The target is the ryanodine receptor Ryr from Eubacteriales.

Target sequence: MKYIPRPLDTSTVLLDEELQNSLETVSQNIHEVWSQKRIETGWRYGAVYDGDKKLHPCLAPYDSLSEEEKDLDRATVIQTVKTLLKMGYQIKKEDLK

Starting nanobody, numbered sequentially along its chain: QVQLAESGGGLVQAGGSLRLSCAASGRTSSLKAMGWFRQAPGKERDFVAGIGWSGGSTYYADSVKGRFTITRDNYKNTLYLQMDSLKPEDTAVYYCKGNKNYLILSPTGPVWGQGTLVTVSS

Structure prediction before any mutation:
């Protein structure tokens, strides 16, 4: 059985550069959350993926990941935000000073 | 209040190029996205290209992909549309649109410019 993903089309949701730059920080944080959960369940770094031994090559600092690996985190985060905006939610940045 | 002012329209032969400009002034901090739309005689106003207010995401209608390029000069608060390889089918009044939300196709509360005519002759 061949699975073909078909995510919601969010191509007309246009993020400005400031929001897009903020989502880089969110992507890094999501990687940290994912890593923490993996470590808590017994995973550790290994250069080659091994599900039986719980070894994962991305269990490393975000800055050490390839751009291709970072792009997986970015795609998920960006699509989450665009989907909420398309559903009619708003994002407002408060001035915290 | 936000005001949008288009310029750069004109007559050009097929295969030629034009660059449209849209200067934004007033309370532009309320804008989240901008875009270009066009309306040919007797037709609906159609989406051409969009960009995030300060840059960022871009999106193009299929009919203009690879020929048109949308850009912004954040310093001048000016939106550009570089139109290359123009065809007679590109003949239309081109409108600049500013959105206070991230949904470039949303009809809710947009700001429009006055339009600039582009005529592409064969």
């Amino acid at each position: 059985m061949k699975y073909i993903p078909r995510p919601l089309d969010t191509s007309t949701v246009l993020l400005d550069e400031e929001l897009q730059n903020s989502l880089e920080t969110v992507s890094q944080n999501i990687h940290e959350v994912w890593s923490q959960k993996r470590i808590e369940t017994g995973w550790r770094y290994g250069a080659v993926y091994d599900g039986d031994k719980k070894l994962h090559p991305c269990l490393a600092p975000y800055d050490s990941l390839s751009e291709e690996e970072k792009d997986l985190d970015r795609a998920t985060v960006i699509q989450t935000v665009k989907t909420l905006l398309k559903m009619g939610y708003q994002i407002k940045k408060e001035d915290l000073k | 209040q936000v005001q949008l002012a288009e310029s750069g329209g004109g007559l050009v032969q097929a295969g030629g190029s034009l660059r449209l400009s849209c200067a934004a002034s007033g309370r532009t901090s309320s804008l989240k996205a901008m875009g270009w739309f066009r309306q040919a005689p007797g037709k609906e106003r159609d989406f051409v290209a969009g960009i995030g207010w300060s840059g960022g995401s871009t999106y193009y209608a299929d009919s203009v992909k690879g020929r048109f390029t949308i850009t912004r000069d954040n310093y001048k608060n000016t939106l550009y549309l570089q139109m290359d390889s123009l065809k007679p089918e590109d003949t239309a009044v081109y409108y600049c649109k500013g959105n206070k939300n991230y949904l470039i196709l949303s009809p809710t509360g947009p700001v429009w410019g006055q339009g600039t005519l582009v005529t592409v002759s064969s």

Every structure and binding outcome here is a prediction from a modeled interface, not a measurement.

## Variant 1: W53I and Y102F

The binder's W53, in CDR2, grazes target D16. Its Y102, in CDR3, forms a backbone hydrogen bond with target L14 and rests against L14, L15, L19 and L85. Would dropping W53I with Y102F from the panel mean missing a better binder?

Result: No, drop it; predicted binding declines sharply, and the starting nanobody remains the working design. No reliable bound arrangement emerges. Losing the tryptophan ring or the tyrosine hydroxyl could be responsible, but the pair does not separate them.

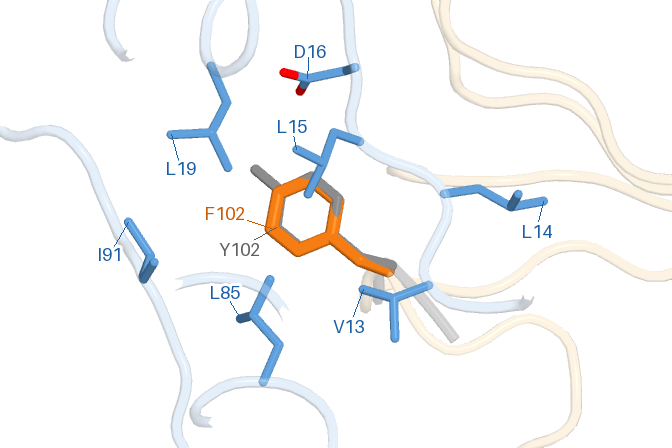
Y102F, with the old side chain gray, the new one orange, and target residues including L14, L15, L19 and L85 blue. Here and below, any dashes link polar atoms that lie close in one sampled model; the discussion ignores those that don't recur across predictions.

## Variant 2: Y102R and I104T

In CDR3, Y102 lies on the target's leucine cluster, while I104 pairs its backbone with target T12 and contacts T12 and L14. Is binding enhanced by Y102R with I104T?

Result: No, it is predicted to be greatly diminished. The binder has no dependable placement. A charged arginine and a small, polar threonine probably make poor partners for these nonpolar leucines.

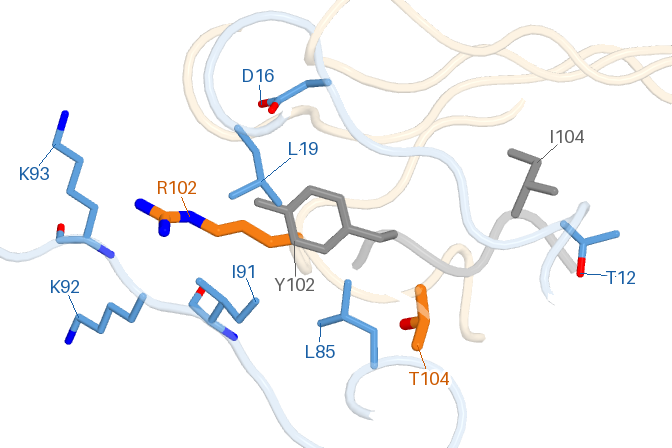
Y102R and I104T, overlaid on the working design's pose, with target residues including T12, D16, L19 and L85.

## Variant 3: G52P

G52, in CDR2, lightly brushes target L14, L15 and D16. Does binding get worse or better with G52P?

Result: Much worse, the prediction says. No convincing complex forms. Proline adds a ring and restricts the backbone, so it may distort the loop or crowd a space that glycine fits.

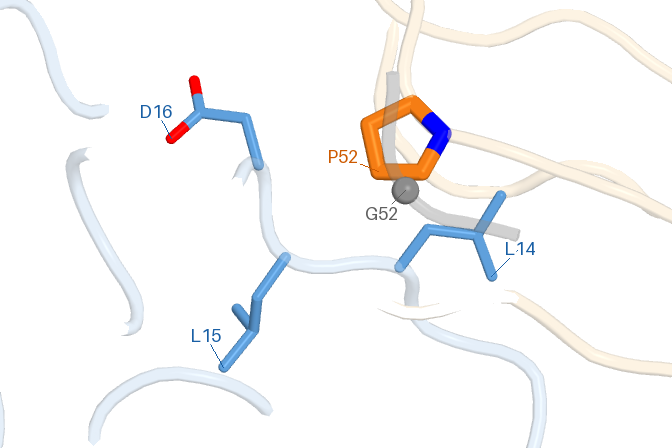
G52P beside target L14, L15 and D16.

## Variant 4: L103F

L103, in CDR3, sits against target V13. Could L103F boost the binder's affinity?

Result: No, it is expected to reduce binding severely. The binder's position becomes uncertain. Both side chains are hydrophobic, and the original contact does not explain why phenylalanine fares so badly.

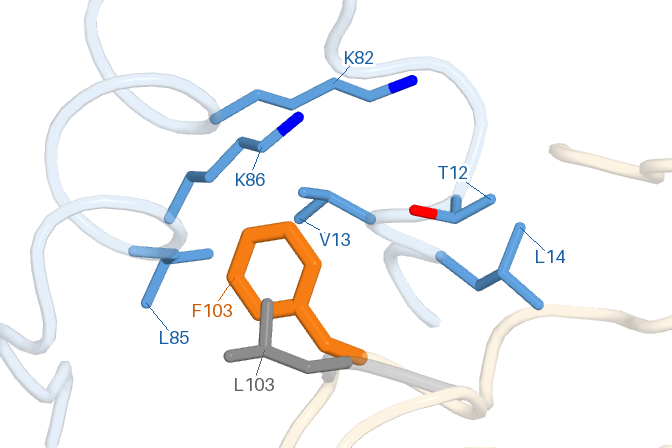
L103F, overlaid on the working design's pose, with target residues including T12, V13, L85 and K86.

## Variant 5: K32H

K32, in CDR1, makes only glancing contact with target L14 and D16. Would leaving out K32H mean missing a better binder?

Result: No, leave it out; computed binding declines. The modeled complex is unreliable. Histidine is shorter than lysine and mostly uncharged, so it may give up a loose attraction to the target's acidic D16.

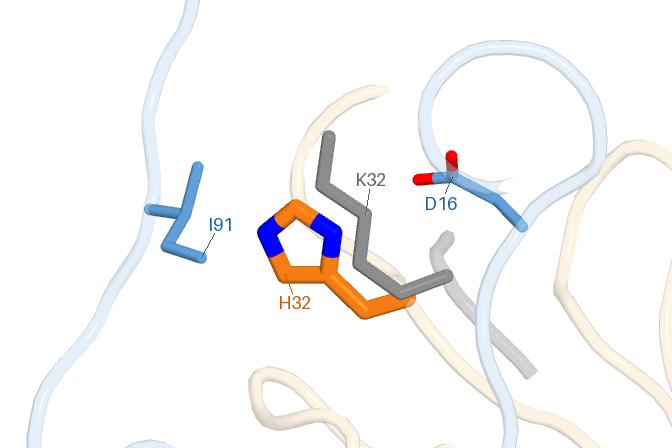
K32H with target D16 and I91.

## Variant 6: Y59H and L103Y

Y59, in CDR2, lies against target S11 and T12, and the binder's L103 meets target V13. Is binding enhanced by Y59H with L103Y?

Result: Yes, predicted binding is enhanced, and both edits enter the working design. H59 touches and hydrogen-bonds to target S11, while Y103 spreads across target T12, V13 and K86. The binder's A33 also gains contact with target L14.

The new hydrogen bond and broader packing could both help. Since phenylalanine fares badly at 103, an aromatic ring alone seems insufficient: the tyrosine hydroxyl, the accompanying histidine or both may make the difference.

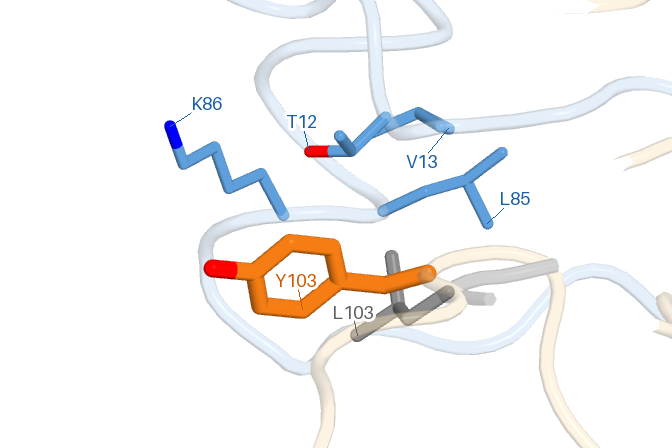
L103Y with target T12, V13, L85 and K86.

## Variant 7: A33W and G56W

A33, in CDR1, now rests on target L14, and G56, in CDR2, skims target L15, D16, E17 and Q20. Does binding get worse or better with A33W and G56W?

Result: Far worse, according to the model. It finds no trustworthy docking arrangement. Two tiny residues become the largest one, and crowding at either site could hold the loops away from the target.

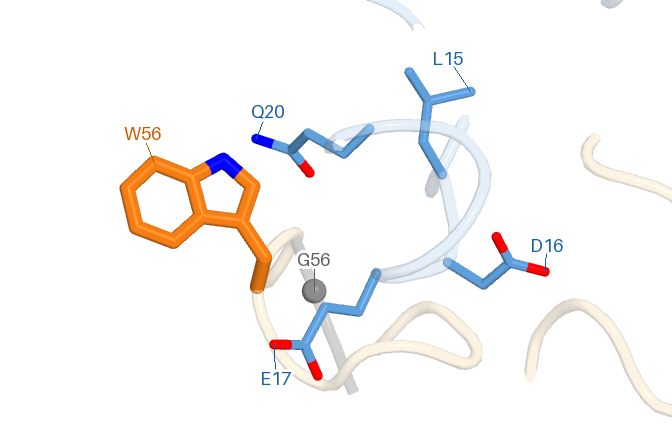
G56W, overlaid on the working design's pose, with target L15, D16, E17 and Q20.

## Variant 8: H59K and I104Y

The binder's H59 hydrogen-bonds to target S11. Its I104 lies on target T12 and L14, bonding to the backbone of T12. Could H59K with I104Y boost affinity?

Result: No, modeled binding falls steeply. The binder cannot be placed with confidence. Flexible lysine may not reproduce histidine's hydrogen bond, and tyrosine may fit poorly in isoleucine's space.

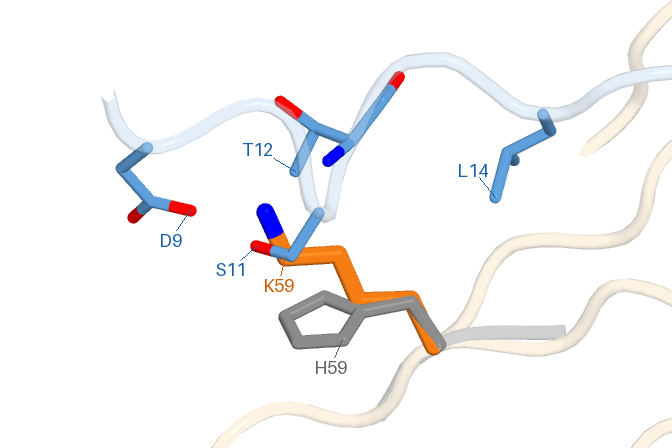
H59K, overlaid on the working design's pose, with target D9, S11, T12 and L14.

## Variant 9: L105H

L105, in CDR3, leans on target T12. Would dropping L105H mean missing a better binder?

Result: No, drop it; predicted binding declines. H105 still meets target T12, and the binder's H59 now touches it too. The contacts do not explain the loss, though leucine's nonpolar surface may suit the threonine methyl group better.

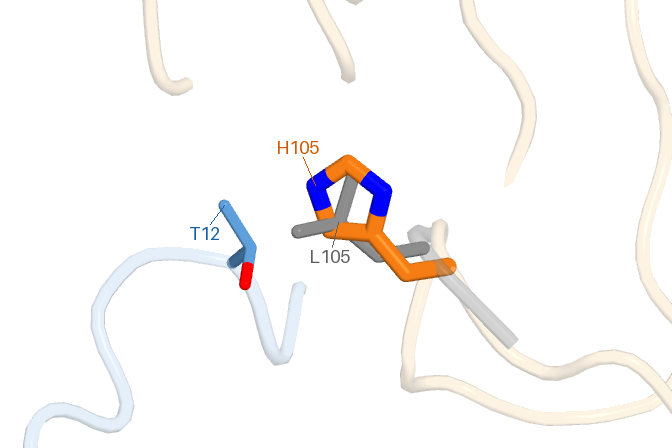
L105H beside target T12.

## Variant 10: G55S and Y102A

G55, in CDR2, grazes target L15, D16 and E17. The binder's Y102 now covers target L14, L15, D16, L19 and L85. Is binding enhanced by G55S with Y102A?

Result: No, computed binding is diminished. A102 keeps its backbone bond and packing with target L14 but loses the rest of the patch. S55 hydrogen-bonds to the backbone of target L15 and contacts D16 and E17, and the binder's K32 gains a salt bridge to target D16.

Meanwhile, the binder's S57 loses its hydrogen bonds to target L15, and its A33 leaves target L14. The new polar contacts apparently cannot repay these losses and the missing aromatic ring.

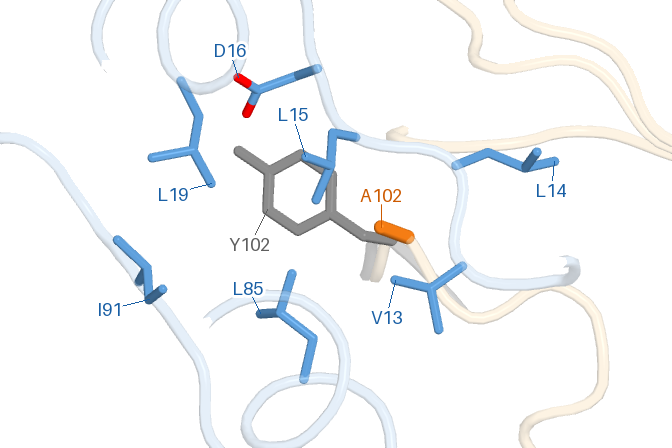
Y102A with target residues including L14, L15, L19 and L85.

## Variant 11: G56D and Y102F

The binder's G56 lightly touches target L15, D16, E17 and Q20, while its Y102 occupies the leucine patch. Does binding get worse or better with G56D and Y102F?

Result: Worse, the model predicts. F102 preserves tyrosine's contacts, but D56 puts a negative charge near target E17. The binder's S57 gains contact with target L14 while losing its backbone pairing with target L15. Charge repulsion is a plausible cause, although Y102F, also present in variant 1, cannot be cleared.

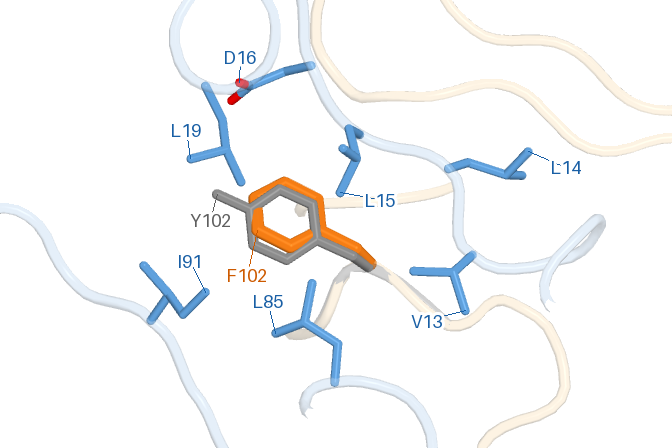
Y102F with target residues including L14, D16, L19 and L85.

## Variant 12: S54T and S57G

In CDR2 of the working design, S54 only brushes target D16 and E17. S57 hydrogen-bonds to the backbone of target L15 through both its own backbone and its side chain. Could S54T with S57G boost affinity?

Result: No, predicted binding stays about level, and neither edit is kept. G57 retains the backbone pairing, and the binder's Y102 gains a hydrogen bond to target D16. The serine hydroxyl at 57 may be dispensable, or the new bond may offset its loss.

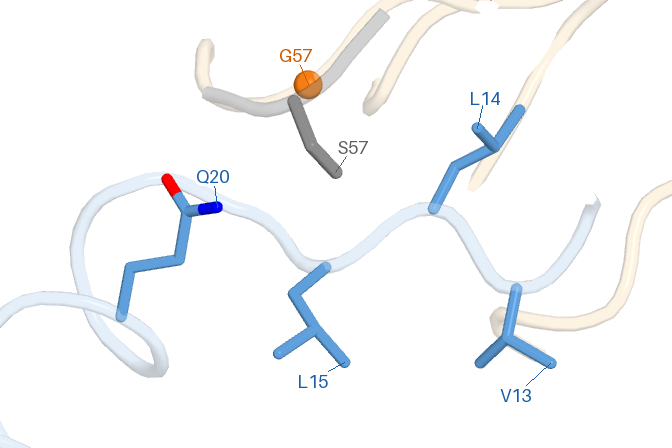
S57G with target V13, L14, L15 and Q20.

## Variant 13: S54K and I104N

The binder's S54 sits at the fringe of target D16 and E17, and its I104 presses against target T12 and L14. Would discarding S54K with I104N mean missing a better binder?

Result: No, discard it; binding is expected to decline greatly. No credible complex emerges. Lysine might seem suited to acidic neighbors, so suspicion falls on polar asparagine replacing a hydrophobic contact, but neither edit is tested alone.

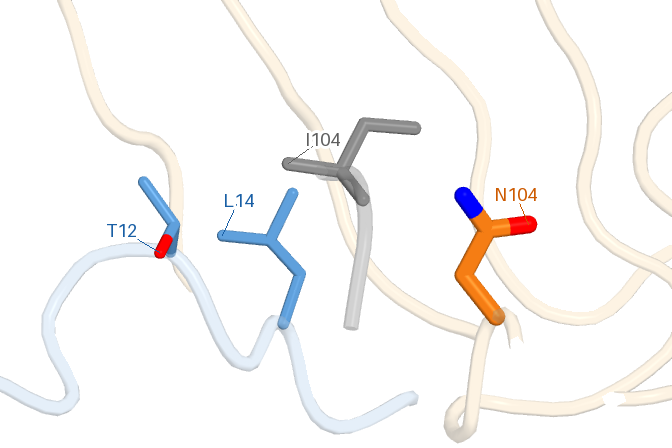
I104N, overlaid on the working design's pose, with target T12 and L14.

## Variant 14: K32W

K32, in CDR1, now just grazes target L14. Is binding enhanced by K32W?

Result: No, modeled binding is heavily diminished. The binding geometry is left unresolved. As with histidine, losing the positive charge may matter, and tryptophan's bulk could explain the larger setback.

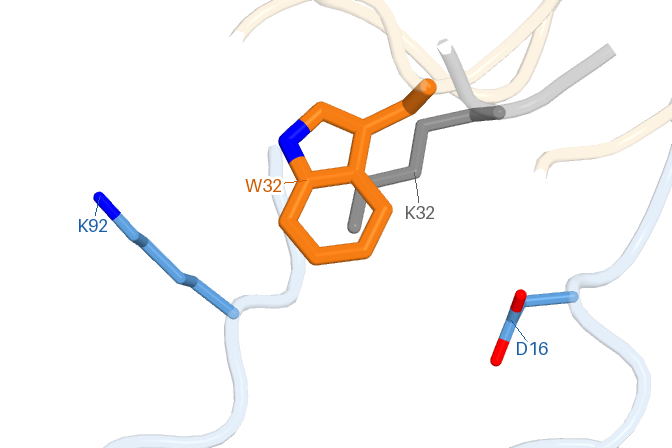
K32W with target D16 and K92.

## Variant 15: S57D and P110A

The binder's S57 hydrogen-bonds to the backbone of target L15, while P110, in CDR3, has no lasting contact with the target. Does binding get worse or better with S57D and P110A?

Result: Better, by prediction, and both edits join the working design. D57 keeps the bonds to target L15, packs against target L14 and L15, hydrogen-bonds to Q20 and forms a salt bridge with K82. A110 still makes no consistent contact.

Aspartate finds a positive partner at 57, whereas at 56 it meets a like charge. That is a plausible source of the gain, though an indirect effect of P110A cannot be excluded.

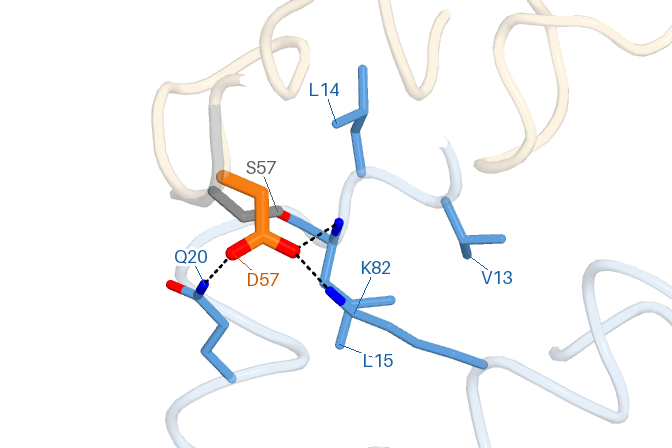
S57D with target V13, L14, L15, Q20 and K82.

## Variant 16: S54T

The binder's S54 still has only marginal contact with target D16 and E17. Could S54T alone boost affinity?

Result: No, computed binding stays roughly level, so serine remains. T54 brushes the same residues, suggesting that its extra methyl group finds nothing useful to cover.

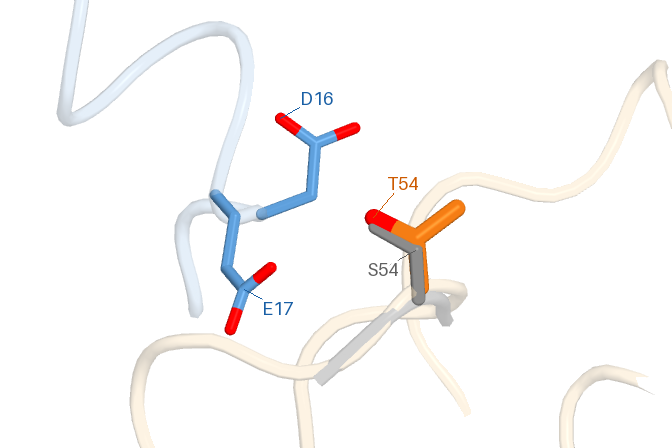
S54T beside target D16 and E17.

## Variant 17: G52L and I104R

The binder's G52 skims target L14 and L15. Its I104 holds the backbone of target T12 and packs against T12 and L14. Would dropping G52L with I104R mean missing a better binder?

Result: No, drop it; predicted binding declines drastically. The model settles on no reliable placement. Leucine may crowd position 52, as proline might, while arginine brings a long, charged side chain to a largely nonpolar contact.

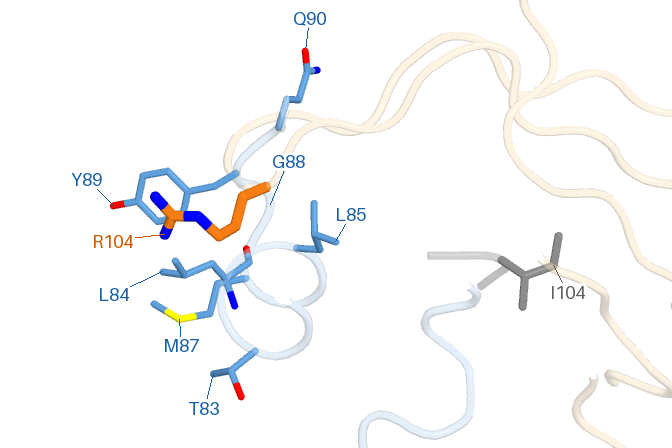
I104R, overlaid on the working design's pose, with target residues including L84, L85, M87 and Y89.

## Variant 18: N99S

N99, in CDR3, makes no persistent contact with the target. Is binding enhanced by N99S?

Result: Yes, modeled binding is enhanced, and the edit enters the working design. S99 has no stable target contact either, but the binder's A33 regains its contact with target L14, lost in variant 15. The smaller residue may let the loops settle more favorably; no direct contact explains the gain.

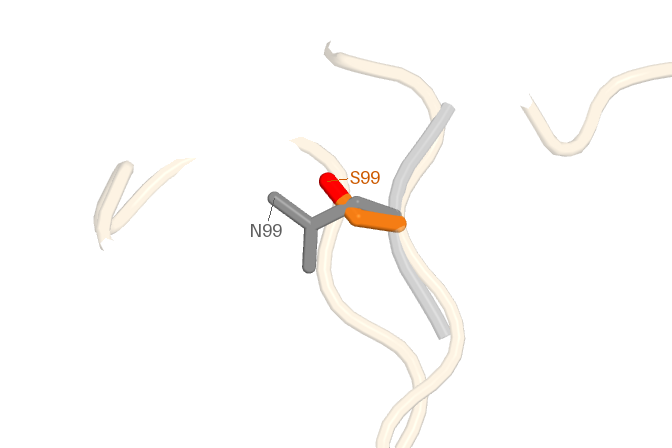
N99S, with no target residue close enough to be drawn.

## What the predictions favor

The best design overall is variant 18, carrying S57D, Y59H, N99S, L103Y and P110A. It is predicted to bind far better than the starting nanobody, with moderate confidence in the modeled interface.

Final sequence: QVQLAESGGGLVQAGGSLRLSCAASGRTSSLKAMGWFRQAPGKERDFVAGIGWSGGDTHYADSVKGRFTITRDNYKNTLYLQMDSLKPEDTAVYYCKGSKNYYILSPTGAVWGQGTLVTVSS

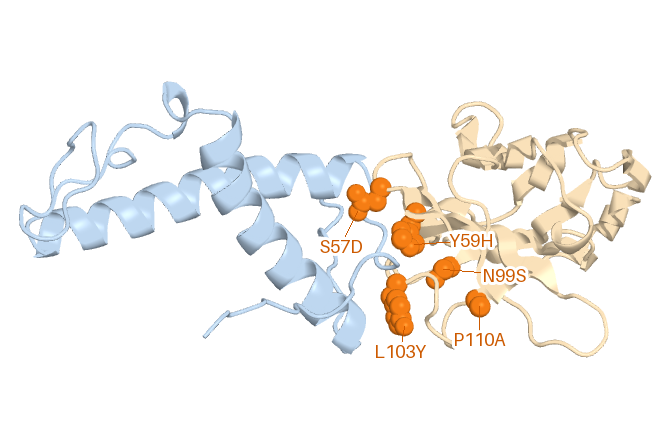
The final complex, with the target pale blue, the binder pale orange and side chains that differ from the start as orange spheres.

The predictions favor a binder that grips the target's S11 to L15 loop by its backbone and covers the nearby leucines. Binder positions 104, 102 and 57 pair with the backbones of target T12, L14 and L15, respectively. The preferred side chains are hydrophobic isoleucine at 104, tyrosine at 102 to span the leucine patch, and aspartate at 57 to reach target Q20 and K82.

Around this core, the models favor histidine at 59, bonding to target S11, together with tyrosine at 103, reaching target T12, V13 and K86. The binder's nonpolar L105 and framework F47 rest on target T12, and its small A33 meets target L14. Serine at 99 appears to help indirectly, and 54 accepts serine or threonine.

The predictions argue against replacing the binder's K32 or G52, however light their contacts, and against L103F or L105H. With less certainty, because the evidence comes from paired edits, they also disfavor bulk at 33 and 56, negative charge at 56 beside target E17, loss of the ring at 102, and polar, charged or aromatic replacements at 104.